# Substitutions in a minibinder against sarcoplasmic calcium-binding protein

The starting design is a 93-residue minibinder that lays its first helix across a mostly helical surface of sarcoplasmic calcium-binding protein from Perinereis vancaurica tetradentata.

Target sequence: SDLWVQKMKTYFNRIDFDKDGAITRKDFESMATRFAKESEMKPEHAKVLMDSLTGVWDKFLANVAGGKGIDQATFISSMKEKVKDPNAKAVVEGPLPLFFRAVDTNEDNMISRDEYGIFFNMLGLNPDMAPASFDAIDTNNDGLLSQEEFVTAGSDFFINDQDSPNKVFWGPLV

Starting design: GEAEVERLQKIVLALDDKIDVLNWRIVELWMMEHAKVKALRKAGASEEAVEKAEAEFSPLIEPLQERVAELKKELEKVEAELEKAEEEYAAEQ

Here is the predicted structure of the unmutated complex.
């Protein structure tokens, strides 16, 4: 749908950290490195994370990227094919619990409004965008997101072809 | 032919996806274990209590690691079949 495409453009713009109009293997490497550092992972654990995230690039994106990175149009068409896969939900959801664990800094198994800002900051996003996203996703309005709510919201962003509050999971639509 | 190459390519991608999902779950369990150990040490728990907590995670992690190893061996076999099928298709062109 037009909304689904708008969401994918939004996500692309958010992970294109150097703003050159392309996502590269380096973007996946940087994400894994930053995440492993913030989580204080042992080197052997960080290697598994690194291999898993860069593996996404190597198997799906390197072949269509032409060597310089993947542009927005190619990213969107690749995602359209990916979401047709019956296992897409599991693949899309896989990293989300890791993000939850990294930002649940008080270890109460809930993410607060402020911790959602930490989530944005960890990924290099402007944390000033986070409060509106949090407020939209906090559907029971208790000021906290459980791991289940967070993962469901993130998965819904990628998979759902219909409008939902989770459309702003990665910040305002572009 | 072309159809055999495409079939094998899909199998490779499916195996890669399964491996990724398992590895992400393993990482999540390592993070949970780390958080639990950190909390116990902050509370002044004995090394025996820490070791007990770590032991709770081993039976969750080890079967997943074994499954990843099995899938990687299967992936190697399918990749070899794909390479051969690609060579045969190229020779037919």
């Amino acid at each position: 749908s037009d909304l689904w495409v708008q969401k994918m453009k939004t996500y692309f713009n958010r992970i294109d950290f150097d703003k050159d109009g392309a996502i590269t293997r380096k973007d996946f490497e940087s994400m894994a490195t930053r995440f492993a550092k913030e989580s204080e992972m042992k080197p052997e654990h960080a290697k598994v994370l690194m291999d898993s995230l860069t593996g996404v690039w190597d198997k799906f994106l390197a072949n269509v990227a032409g060597g310089k990175g993947i542009d927005q149009a190619t990213f969107i068409s690749s995602m359209k094919e990916k979401v047709k896969d019956p296992n897409a939900k599991a693949v899309v959801e896989g990293p989300l619990p890791l993000f939850f664990r990294a930002v649940d800094t008080n270890e109460d198994n809930m993410i607060s409004r402020d911790e959602y800002g930490i989530f944005f900051n960890m990924l290099g996003l402007n944390p000033d965008m986070a409060p509106a996203s949090f407020d939209a996703i906090d559907t029971n309005n208790d000021g906290l997101l459980s791991q289940e709510e967070f993962v469901t919201a993130g998965s819904d962003f990628f998979i759902n072809d219909q409008d939902s509050p989770n459309k702003v999971f990665w910040g305002p639509l572009v | 032919g072309e159809a055999e190459v495409e079939r094998l390519q899909k199998i490779v991608l499916a195996l890669d996806d399964k491996i990724d999902v398992l590895n992400w779950r393993i990482v999540e369990l390592w993070m949970m274990e780390h958080a639990k150990v950190k909390a116990l040490r902050k509370a002044g728990a004995s090394e025996e209590a820490v070791e007990k907590a770590e032991a709770e995670f081993s039976p969750l992690i080890e079967p997943l690691q074994e499954r990843v190893a099995e899938l990687k061996k299967e992936l190697e076999k399918v990749e070899a079949e794909l390479e051969k099928a690609e060579e045969e298709y190229a020779a037919e062109q």

At one end of the interface, binder D16, D17 and D20 gather around target K59. In the middle, binder W24, V27, W30 and M31 meet a largely nonpolar surface that includes target V48, L49, P95 and L98. Every substitution below lies in this first binder helix. All structures and outcomes here are computed predictions, and none has been measured in an experiment.

## V27F and M32Q

What happens when binder V27 becomes phenylalanine and M32 becomes glutamine?

Result: A large predicted loss, so the start remains the working design. V27 rests against target L49 and L98, and M32 against target R101. The new design has no reliable modelled placement. The phenyl ring may be too bulky, but neither substitution is tested alone.

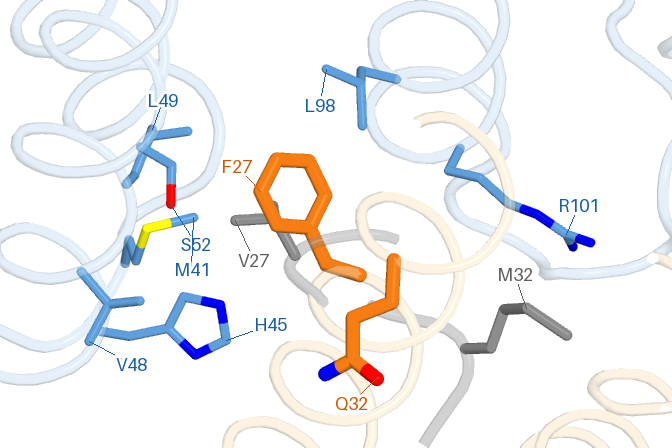
V27F and M32Q, with old side chains gray, new ones orange, and target residues including L49, L98 and R101 blue. The close-ups each come from a single predicted structure, whose polar contacts are dashed; the text goes by what most predictions agree on, which may be fewer bonds.

## W30L

How does the design fare with leucine in place of binder W30?

Result: This is expected to hurt badly and is dropped. Tryptophan covers target H45 and V48, and with leucine the binder's position becomes uncertain. The smaller side chain probably cannot replace the broad indole face.

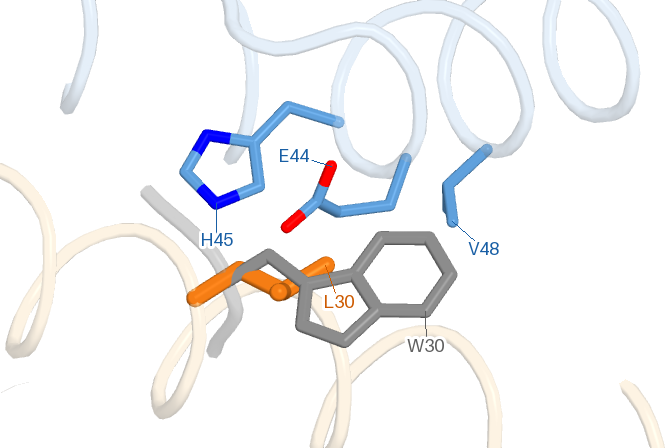
W30L beside target E44, H45 and V48.

## D17A

What does trimming binder D17 to alanine do?

Result: A slight predicted gain, and A17 enters the working design. Aspartate forms salt bridges with target K59 and K82 and touches V91, but it also sits near the target's negative D85. Alanine instead lies against target N87. Relief from like-charge repulsion may outweigh the lost salt bridges.

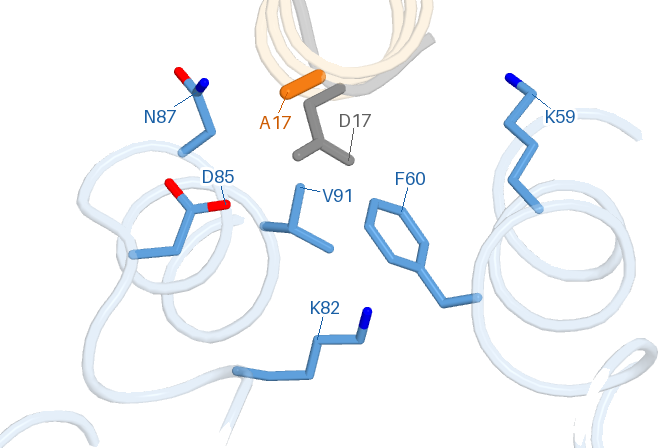
D17A among target K59, K82, D85 and N87.

## H34Q and A39R

What follows when binder H34 becomes glutamine and A39 becomes arginine?

Result: The pair is predicted to be beneficial, and both are carried forward. H34 only grazes target S39 and E40, whereas Q34 hydrogen-bonds to their backbone. A39 hardly reaches target E107, while the long, positive R39 forms a salt bridge with it. Either substitution, or both, could account for the gain.

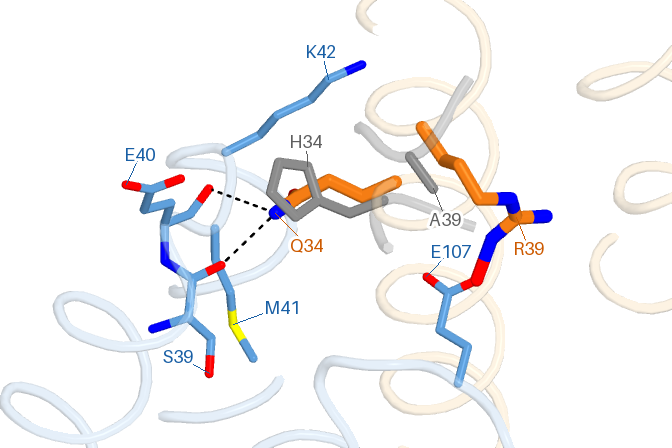
H34Q and A39R with target S39, E40 and E107.

## W24H

What is the effect of histidine at binder position 24?

Result: It is predicted to be strongly deleterious, so W24 stays. Both rings touch target S52, G94, P95 and L98, and histidine even adds a hydrogen bond to S52. A smaller, more polar ring may cover this mostly nonpolar patch poorly. Contacts also disappear elsewhere, including the salt bridge from binder E28 to target R101.

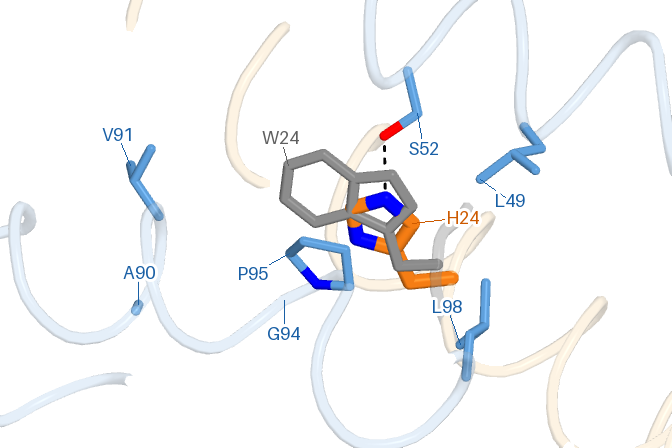
W24H against target S52, G94, P95 and L98.

## L13E and W24L

Where do glutamate at binder position 13 and leucine at 24 leave the design?

Result: Together they are predicted to be neutral, and neither is kept. E13 gives up leucine's contact with target F60 and brings a negative charge near target D85. L24 still meets target S52, G94 and P95, though not L98. Position 24 seems to tolerate a nonpolar side chain without a ring, although the two effects could be offsetting each other.

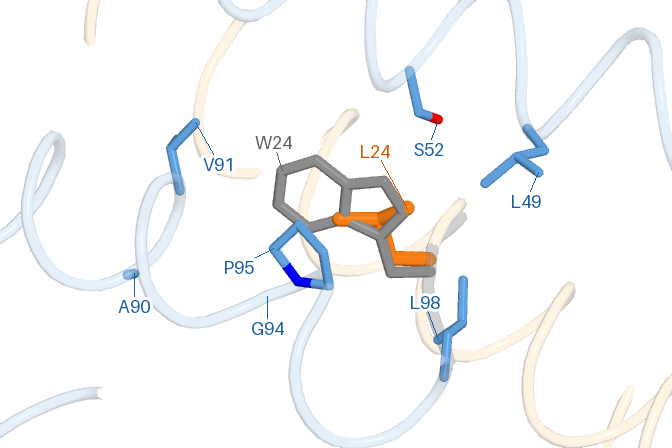
W24L with target S52, G94, P95 and L98.

## W30S and M32K

How does the design respond to serine at binder position 30 and lysine at 32?

Result: The predicted loss is large, and the working design is unchanged. K32 lies against target R101 as methionine does, though it now places a positive charge there. S30 touches target H45 but not V48, and binder E28 loses its salt bridge with target R101. Lost tryptophan coverage would fit the W30L outcome, but lysine may contribute too.

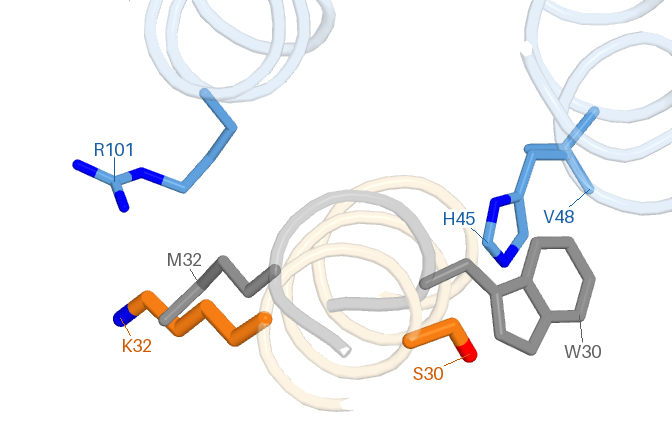
W30S and M32K near target H45, V48 and R101.

## M31E

What if binder M31 becomes glutamate?

Result: Expected to hurt severely, this substitution is set aside. Methionine nestles among target F35, M41, L98, R101 and A102, and the glutamate design cannot be placed with confidence. Burying a carboxylate in this mostly hydrophobic pocket is probably costly, even with an arginine nearby.

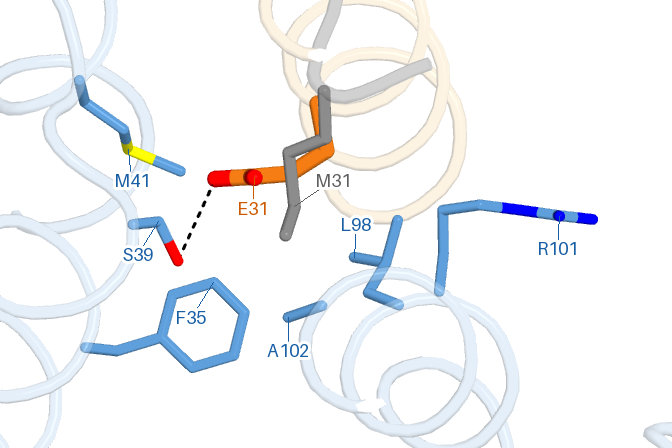
M31E amid target F35, M41, L98, R101 and A102.

## W24Y

How does tyrosine compare with tryptophan at binder position 24?

Result: Tyrosine is expected to help slightly and joins the working design. It keeps the contacts with target S52, G94, P95 and L98 and adds L53. Considered alongside histidine and leucine, it suggests that well-fitted nonpolar surface matters more here than sheer size.

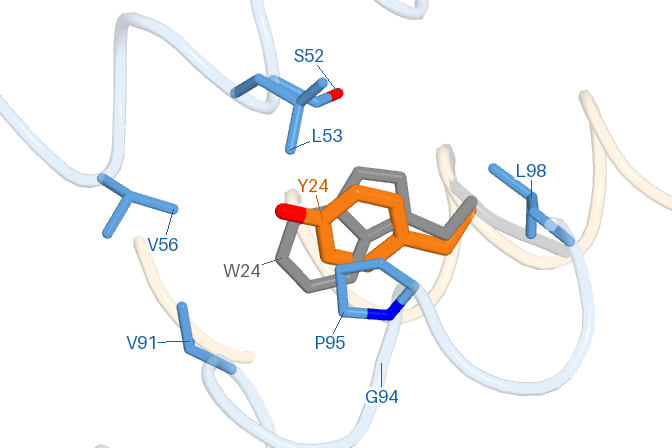
Binder substitution W24Y beside target S52, L53, G94, P95 and L98.

## D16S

What comes of exchanging binder D16 for serine?

Result: There is a slight predicted gain, and S16 is retained. Aspartate both touches target K59 and forms a salt bridge with it, while serine keeps only the packing. These contacts do not explain the improvement.

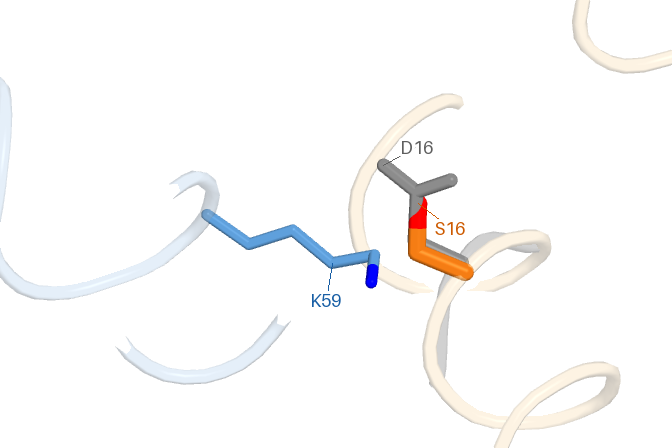
D16S next to target K59.

## M31L

What does leucine do in place of binder M31?

Result: It is predicted to be neutral, so methionine stays. Leucine holds on to target F35, L98 and A102 but lets go of M41 and R101, and neighbouring binder residues shift their contacts. Unlike glutamate, it preserves the hydrophobic character that this pocket appears to need.

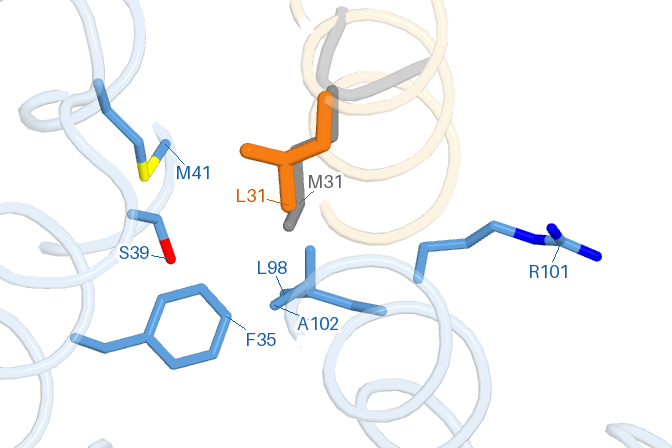
M31L among target F35, M41, L98, R101 and A102.

## K36R

What happens when binder K36 becomes arginine?

Result: No appreciable change is predicted, and K36 remains. Lysine's backbone hydrogen bond with target E107 gives way to a salt bridge with the same residue, while binder L13 loses touch with target F60. Binder R39 already offers E107 a positive partner, so another may add little.

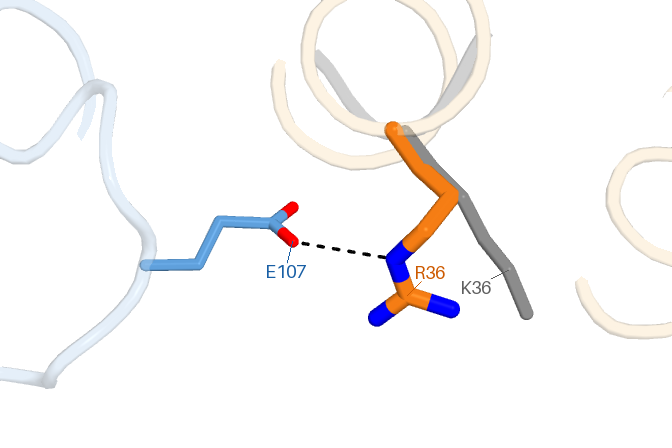
K36R beside target E107.

## W30S and M31V

How do serine at binder position 30 and valine at 31 fare together?

Result: They bring a large predicted loss, and both are discarded. W30 covers target H45 and V48, while M31 reaches the pocket around target F35 and A102. No dependable arrangement emerges for the new design. Shortening both side chains probably removes too much packing, though valine's own share is unknown.

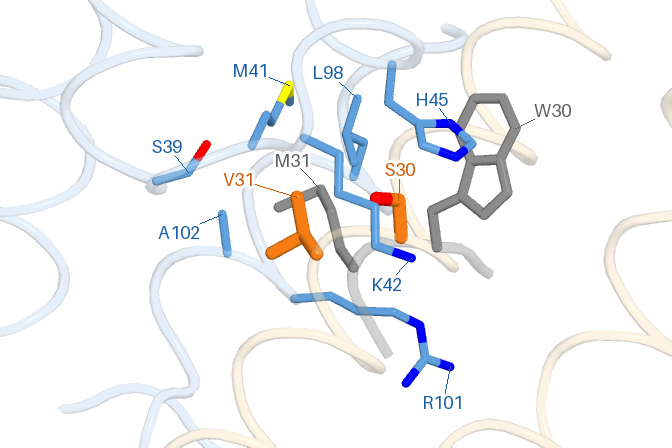
W30S and M31V with target M41, H45, L98 and A102.

## W30T

What is the outcome with threonine at binder position 30?

Result: Threonine is predicted to be highly deleterious, and W30 is kept. The modelled complex is too uncertain for its contacts to be read. Like leucine and serine, threonine lacks the wide, flat ring that spans target H45 and V48, a plausible common cause of these losses.

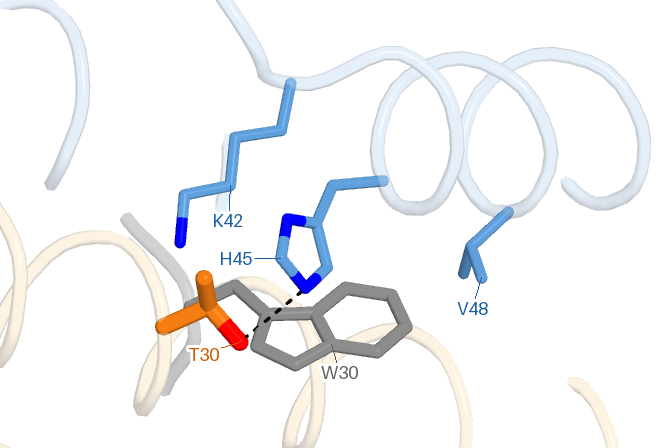
W30T near target K42, H45 and V48.

## V27I

How does isoleucine compare with valine at binder position 27?

Result: It is expected neither to help nor to hurt, leaving V27 in place. Both branched side chains contact target V48, L49 and L98. Elsewhere, binder Q34 gains a hydrogen bond to target H45, while binder E28 and M31 lose contacts. The site seems to accommodate an extra carbon without rewarding it.

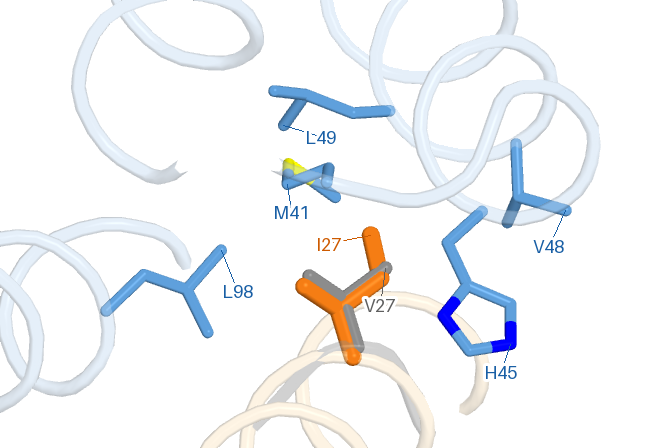
V27I against target V48, L49 and L98.

## D20I

What if binder D20 becomes isoleucine?

Result: This is a predicted gain, and I20 enters the working design. Aspartate's salt bridge with target K59 is replaced by packing against target G55, V56 and V91, and binder V21 regains its contact with V91. Covering this nonpolar patch is apparently worth more than a charge pair that must compete with water.

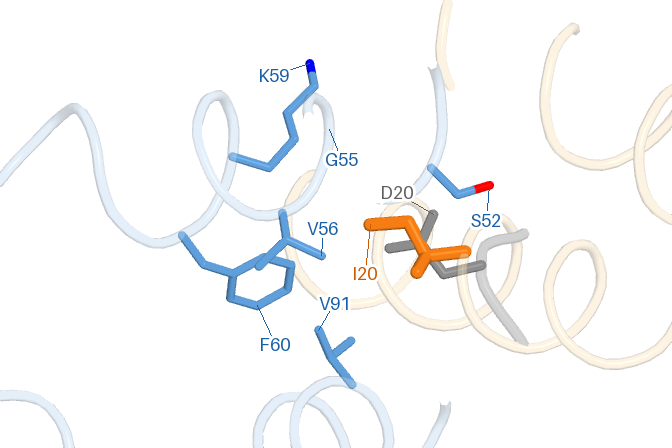
D20I with target G55, V56, K59 and V91.

## K36R in the I20 background

With I20 in the binder, what does arginine at position 36 do?

Result: The substitution is again predicted to be neutral and is not adopted. The backbone hydrogen bond with target E107 is lost, and this time arginine only brushes that residue. A similar outcome with and without the salt bridge suggests that the pairing matters little.

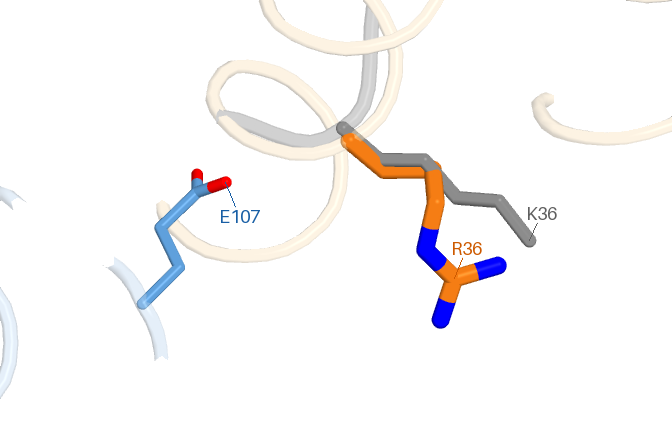
K36R near target E107.

## M31L in the I20 background

How does leucine at binder position 31 fare alongside I20?

Result: Neither a gain nor a loss is predicted, so M31 stays. Here methionine contacts target F35, R101 and A102, and leucine trades R101 for L98. Among other shifts, binder W30 gains a hydrogen bond to target H45 and binder E28 loses its salt bridge with target R101. The pocket again seems to accept either hydrophobic side chain.

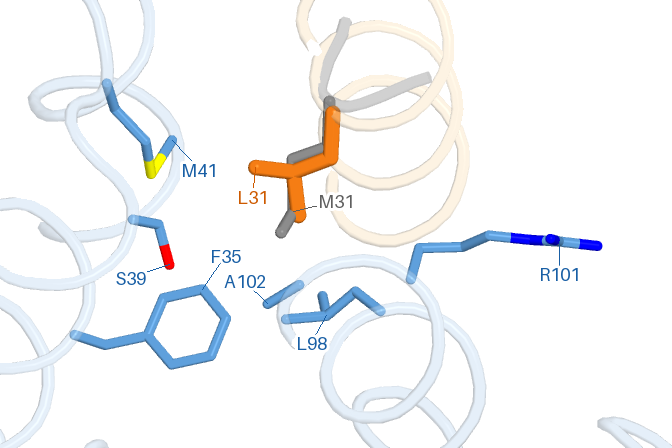
M31L beside target F35, L98, R101 and A102.

## The final design

The best design overall carries D16S, D17A, D20I, W24Y, H34Q and A39R. Together they amount to a large predicted gain over the start, with a confidently modelled interface.

Final sequence: GEAEVERLQKIVLALSAKIIVLNYRIVELWMMEQAKVKRLRKAGASEEAVEKAEAEFSPLIEPLQERVAELKKELEKVEAELEKAEEEYAAEQ

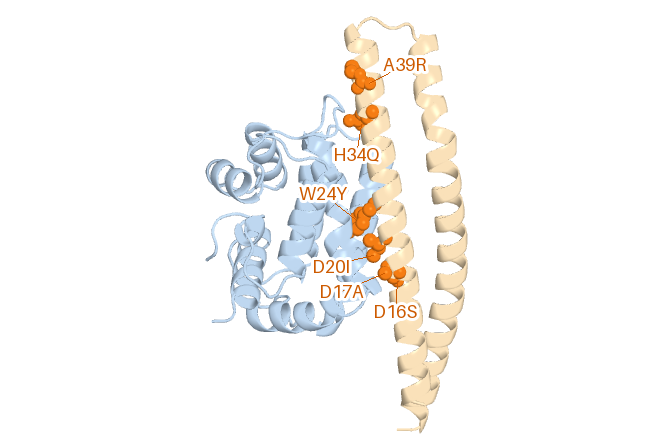
The whole final complex, with the target pale blue, the binder pale orange and the side chains that differ from the start as orange spheres.

## What this target wants from a binder

The predictions favor a helix with a hydrophobic centre at binder positions 24, 27, 30 and 31. Tryptophan is preferred at 30, over target H45 and V48. Position 31 takes methionine or leucine, facing target F35 and A102, and 27 takes valine or isoleucine, facing target L49 and L98. At 24, tyrosine has a slight edge over tryptophan against target G94 and P95.

Near target K59, the predictions favor uncharged binder residues over aspartates, despite the salt bridges given up: isoleucine at 20 and, more modestly, serine at 16 and alanine at 17. At the other end they favor binder Q34 and R39, assessed only as a pair, which reach the backbone of target S39 and E40 and the charge of target E107.

The choices to avoid, by the same predictions, are a small or aliphatic replacement for binder W30, glutamate at 31, histidine at 24, and phenylalanine at 27 combined with glutamine at 32.